Q: The target is MoaE from Saccharomycetales, a protein of molybdopterin biosynthesis. Its site combines helices bearing lysine and arginine with strands that present a tryptophan.

Target: MCDNYWEDPQLAQDESIKIFLTTKELDLAEGVKFVKTPKAGAVISFCGTTRDVFEGKQVSDLGYESHHRLALKTLGKIVQECKTKFENSGKDEKIHRVYVGHRLGKVPIMEDSIIVCLSSTHRQEGWNAGIWLLDTIKERVEIWKTERYIDGGFSWKENDNANVTDRV

Starting minibinder, 75 residues: QERFDRKKFERFIDSLAEDIANGKEIDEDEELETYFAAMPGSDDYFKKNPKLKEELKKQFEEELEKKIEEFEKKR

Predicted structure:
Amino acid sequence: MCDNYWEDPQLAQDESIKIFLTTKELDLAEGVKFVKTPKAGAVISFCGTTRDVFEGKQVSDLGYESHHRLALKTLGKIVQECKTKFENSGKDEKIHRVYVGHRLGKVPIMEDSIIVCLSSTHRQEGWNAGIWLLDTIKERVEIWKTERYIDGGFSWKENDNANVTDRV
Amino acid sequence: QERFDRKKFERFIDSLAEDIANGKEIDEDEELETYFAAMPGSDDYFKKNPKLKEELKKQFEEELEKKIEEFEKKR
């Protein structure tokens, strides 16, 4: 398969937003650079990273799949709603530029599955918008997560704990 | 086990109906199969719940047609 990057061409016409899916590793610096603008006094960023434990089981990696076209459309609507929702919360406060990248496929421990960056006039509105944006993406977006567990970890043998296999 | 998010599925139907009513050329069957295929373990899940898959497909067909008509009336 040759495709490793997806974006909605219609959304790409808006210079203030960048929304994409990719099978490649995400780059936080790209997001921070994208959202900087003379009008903004704050850049807020978030990386969703793969942890090594979930509910007492050792995680190998996370897997992400999506309905690409639908996910991009939903992300676009969420970002636009975010900008509208916070546009009038304070008289001079605004959300200016927004960057959302989500990785698909296998995401190893410590690597990023999602990077969200935004710029705002002041820091408080930036944090408020960032929290809302992340919660809303998790709730609505058509990207599904699978957690894969290690089948027999070498570090577990050294602790006299039996290797635990979970292939569910 | 309630692994299927019905609210998300209904939003998918709304979103698709809007696109179709706005004149986008969309293969409805392909969109539904892509949605199911993106769900982790969907093949095994629907093998164990074949009536559920058929129920969801029927819901999709009926609600999509209804919502397309609703969007077209607002034109």

How is each step judged?

A: Structures and outcomes alike are computed, with nothing measured in a lab. Each step makes substitutions in the binder and is compared with the baseline, the best design so far.

Q: What does K8→F + R11→M + L16→F + I26→V do?

A: In helix 1, K8 hydrogen-bonds to the backbone of target V141 and rests on target W144, while R11 bonds to the backbone of target E139 and lies against target R140. L16 and loop residue I26 graze target R69. Predicted binding is far weaker, with no reliable placement of the binder. Losing the side chains that bond to the target backbone is a plausible cause.

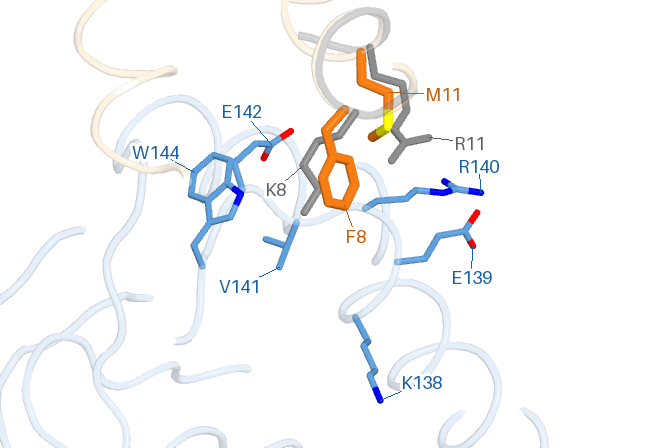
K8→F + R11→M overlaid on the baseline pose near target E139, V141 and W144, with old side chains gray, new ones orange and target residues blue. Throughout, dashed lines are the polar contacts of just the one model drawn; only those that persist from model to model count as bonds in the text.

Q: And F12→Y + E18→D + D19→E + A37→Q?

A: Along helix 1, F12 contacts target L70, E18 forms salt bridges with target K73 and K77, and D19 with target R69 and K73. A37 in helix 2 brushes target E65. The variant ranks far worse, and its position is uncertain. Both acids keep their charge, so their reach may matter, though the other substitutions could be responsible.

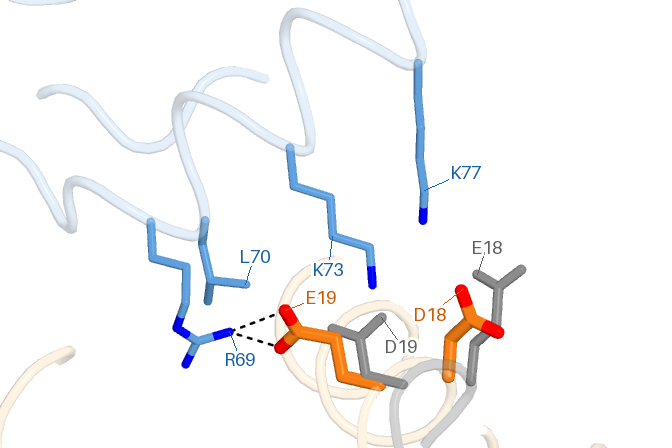
E18→D + D19→E with target R69, K73 and K77.

Q: What about S15→A + L16→M + D19→M + Y35→F?

A: S15 hydrogen-bonds to target K73, beside the salt bridges of D19 and the light contact of L16. Y35 in helix 2 sits against target H67, L70 and W144. This step is predicted to destabilize the complex greatly, leaving no dependable pose. Removing a hydroxyl and an acid probably deprives target K73 of partners.

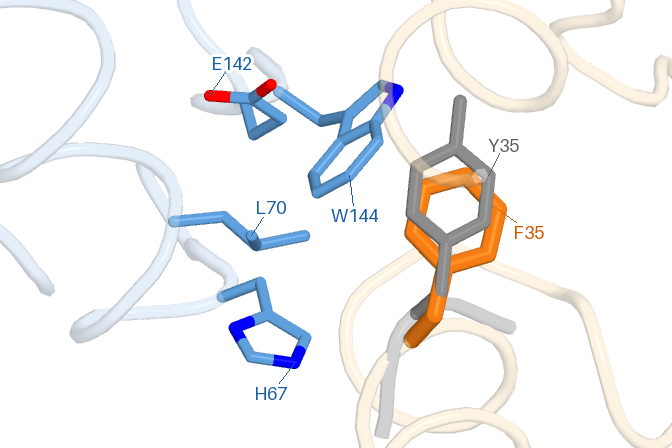
Y35→F with target H67, L70 and W144.

Q: How does L16→D + A38→W fare?

A: L16 only skims target R69, whereas A38 in helix 2 nestles against target S66 and W144. Predicted binding is much weaker, with no clear docking. Tryptophan may be too large for the alanine's space, or aspartate may unsettle helix 1.

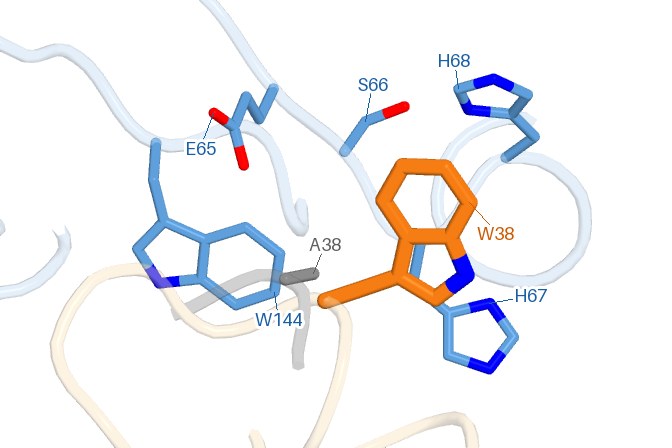
A38→W with target S66, H67 and W144.

Q: What happens with T34→I + Y35→F?

A: Both helix 2 residues touch target H67, and Y35 also meets target L70 and W144. The pair ranks worse. I34 contacts target H67 and L70, and F35 contacts target L70, E142 and W144. Binder K8 gains packing against target V141, but binder R11 approaches the like charge of target R140. That repulsion, or the missing tyrosine hydroxyl, may outweigh the new packing.

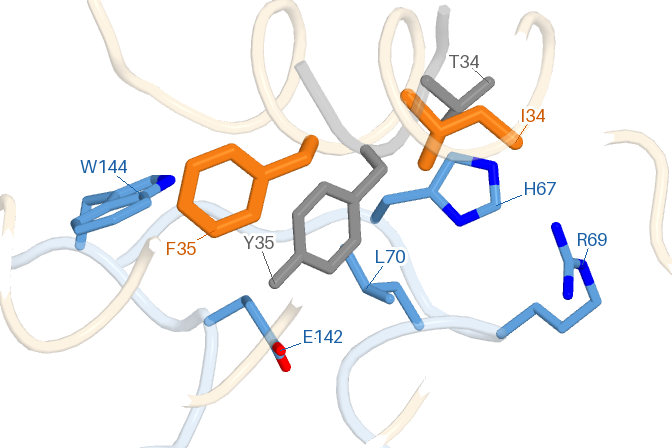
T34→I + Y35→F with target H67, L70, E142 and W144.

Q: And F12→N + S15→Q + E31→W?

A: F12 leans on target L70, and S15 bonds to target K73. From helix 2, E31 hydrogen-bonds to target H67 and pairs with target R69. The step is predicted to be strongly deleterious, and the binder cannot be placed with confidence. Polar contacts may be disrupted on both helices at once.

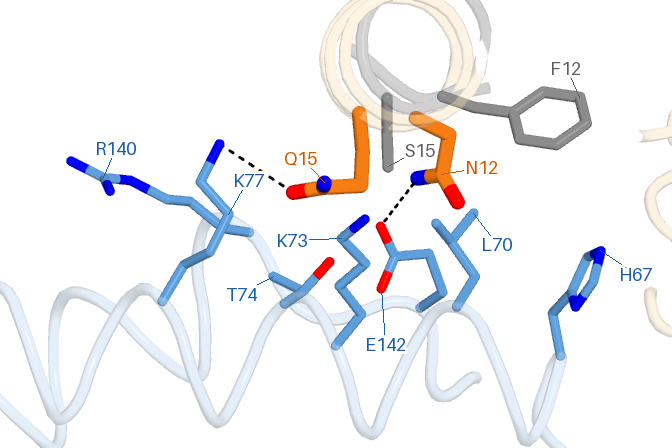
F12→N + S15→Q with target L70, K73 and T74.

Q: What of K8→R + E31→Q + A38→E?

A: K8 reaches the backbone of target V141, E31 pairs with target R69, and A38 abuts target S66 and W144. This ranks far worse and yields no trustworthy structure. Glutamine cannot keep the salt bridge, and glutamate brings bulk and charge to a seemingly tight spot, so either could contribute.

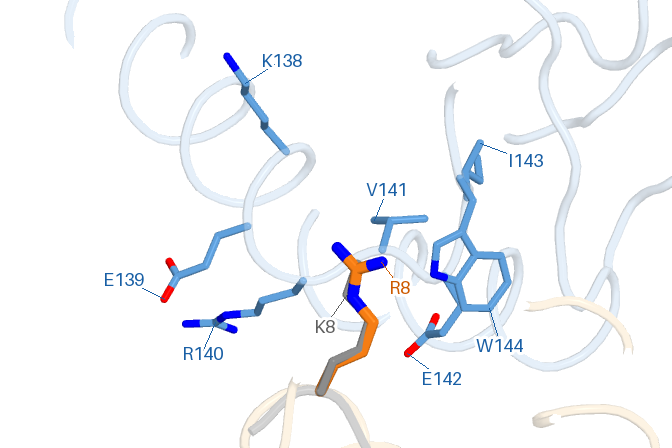
K8→R with target R140, V141 and W144.

Q: How about E31→M + A37→Q + M39→F?

A: E31 engages target H67 and R69, A37 just reaches target E65, and M39, in the loop after helix 2, lies on target W144. Predicted binding is far weaker, with the arrangement unresolved. The lost acid at 31 is again a suspect, although it is not changed alone.

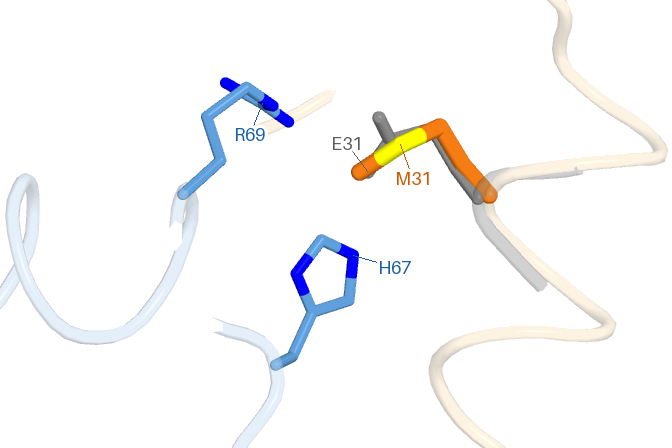
E31→M overlaid on the baseline pose near target H67 and R69.

Q: What does E2→K + R3→N + L16→I + M39→I do?

A: E2 and R3, in the N-terminal loop, have no lasting target contact. L16 grazes target R69, and M39 rests on target W144. The step is predicted to be beneficial, and these substitutions enter the baseline. I16 now packs against target L70, I39 stays on target W144, and N3 brushes target E158, while binder Y35 loses target H67 and L70. The branched isoleucines may fit these hydrophobic surfaces better, but no single substitution can be credited.

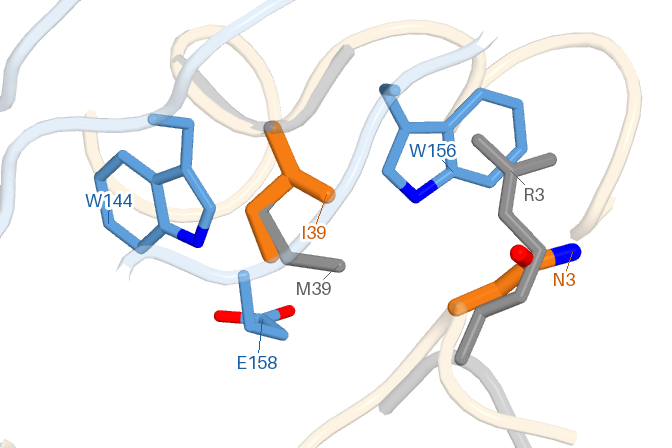
R3→N + M39→I with target W144, W156 and E158.

Q: And F12→M + T34→E?

A: F12 sits against target L70, and T34 against target H67. Predicted binding is stronger, so both substitutions are carried forward. M12 and E34 only skim those same partners, while binder D19 gains packing against target K73. Flexible methionine may let helix 1 settle, and another acid may suit this basic site, though the lighter contacts do not themselves explain the gain.

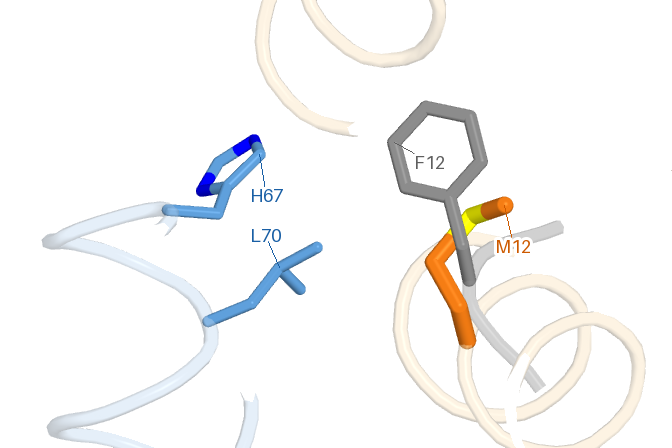
F12→M with target H67 and L70.

Q: What about R6→Y + E28→P + E72→K?

A: These lie in helices 1, 2 and 4, respectively, without persistent target contact. The step is predicted to be about neutral, and the baseline stays. The new residues make no lasting contact either, which probably explains the tolerance.

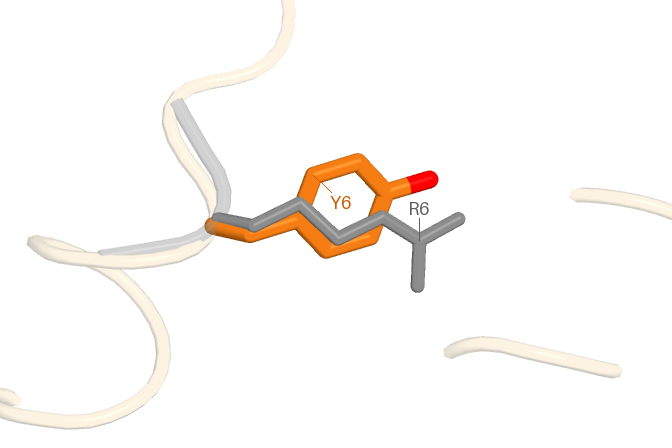
R6→Y, with no target residue near enough to draw.

Q: How does Q1→N + S42→L + L52→F fare?

A: Q1 is at the N-terminus, S42 in helix 3 and L52 in helix 4, and none consistently touches the target. The variant ranks better and becomes the baseline. The replacements also lack steady contacts, but the binder shifts on the target. An indirect effect through its own fold is possible, but the contacts give no explanation.

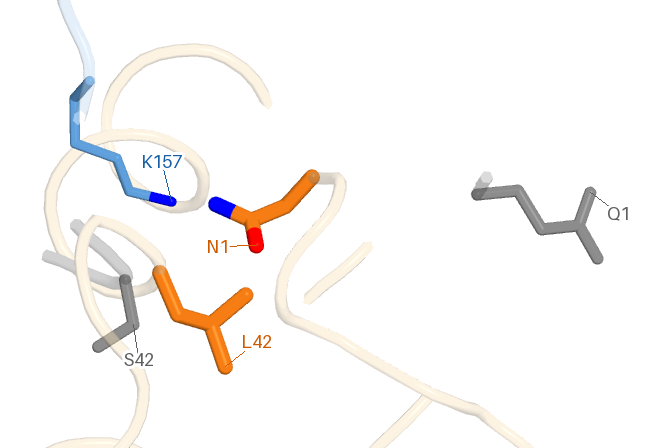
Q1→N + S42→L with target K157, the old binder overlaid on the new pose.

Q: What happens with R11→T + I16→L?

A: R11 bonds to the backbone of target E139, and I16 packs against target L70. This is predicted to destabilize the complex and is not kept. The pose shifts, T11 meets target T74, and L16 has no steady contact. Binder K7 and K8 gain packing along target E139 to V141, but binder E18 loses its salt bridge to target K73, and binder D19 its bridge to target R69. Arginine's reach, isoleucine's shape or both may keep helix 1 aligned with those charges.

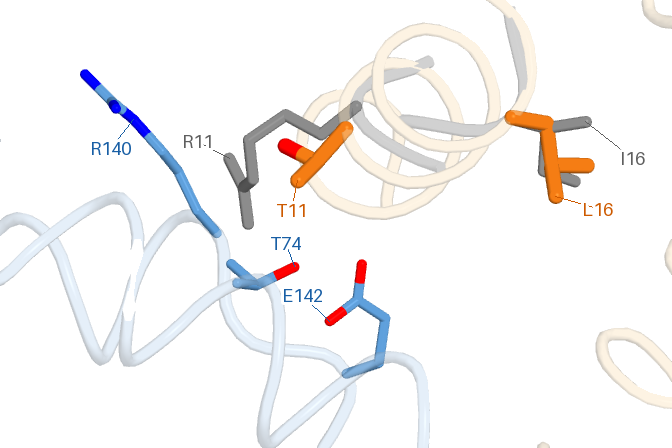
R11→T + I16→L with target T74, R140 and E142, the old binder overlaid on the new pose.

Q: And E18→Q + P40→I?

A: E18 pairs with target K73 and K77, and loop residue P40 lies on target W144. Predicted binding is much weaker, and no reliable pose emerges. Neutralizing the acid removes its salt bridges, while replacing proline may loosen the loop.

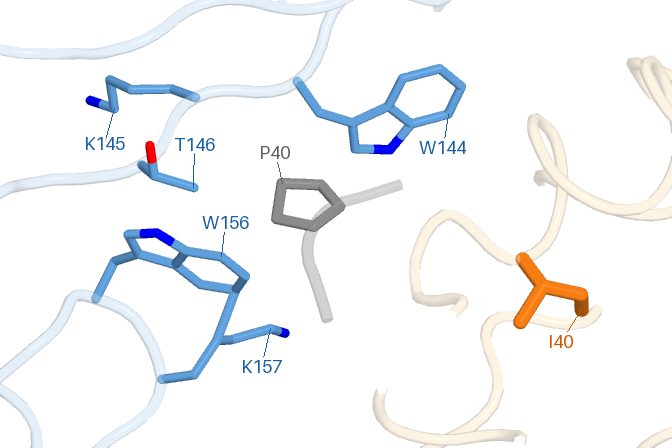
P40→I overlaid on the baseline pose near target W144, K145 and T146.

Q: What of R11→P + E31→V + E34→R + A38→V?

A: R11 bonds to target E139, E31 engages target H67 and R69, E34 brushes target H67, and A38 fits against target S66 and W144. The step is predicted to be severely deleterious, with no credible placement. Proline may distort helix 1, and losing acids while adding arginine probably suits the basic site poorly.

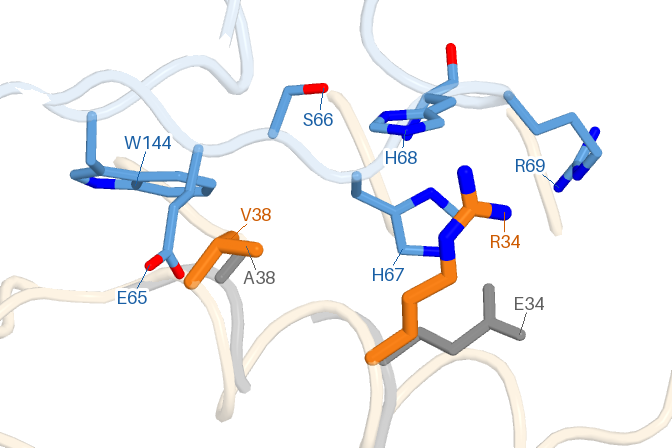
E34→R + A38→V overlaid on the baseline pose near target S66, H67, R69 and W144.

Q: How about A38→S + P40→I?

A: Both residues touch target W144, and A38 also meets target S66. The variant ranks far worse. S38 adds contact with target H67, and I40 with target E65, K145 and T146. However, binder K8 trades target W144 for target R140, and binder I16 leaves target L70. Larger side chains here may pry helix 1 out of position.

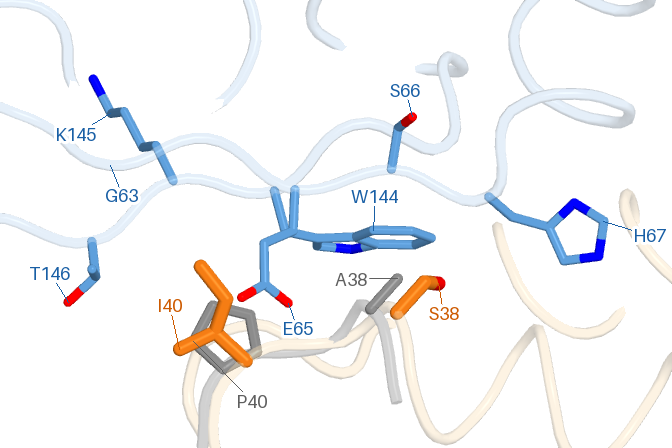
A38→S + P40→I with target E65, S66, H67, W144 and T146.

Q: Which design is best overall?

A: The one carrying Q1→N + E2→K + R3→N + F12→M + L16→I + T34→E + M39→I + S42→L + L52→F. It ranks far better than the start, with a confidently predicted interface in which binder N3 also makes a backbone hydrogen bond to target W144.

Final sequence: NKNFDRKKFERMIDSIAEDIANGKEIDEDEELEEYFAAIPGLDDYFKKNPKFKEELKKQFEEELEKKIEEFEKKR

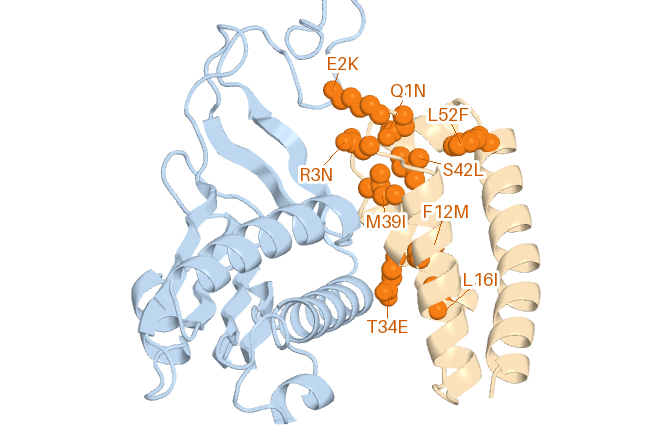
The final complex, with the target pale blue, the binder pale orange and side chains that differ from the start as orange spheres.

Q: So what does this target want from a binder?

A: The predictions favor acids facing target R69, K73 and K77, supplied by binder E18, D19 and E31, with S15 adding hydrogen bonding. They favor long, basic side chains at binder 8 and 11 to reach the backbone of target V141 and E139. For packing, they favor binder I16 on target L70, and binder Y35, small A38, I39 and rigid P40 around target W144. Methionine at 12 and glutamate at 34 are favored as a pair.

Because substitutions come in groups, each position's preference is an inference. On that evidence, the predictions favor avoiding neutralized or resized acids at the salt bridges, larger residues at 38 and isoleucine at 40, even where such changes add local contacts.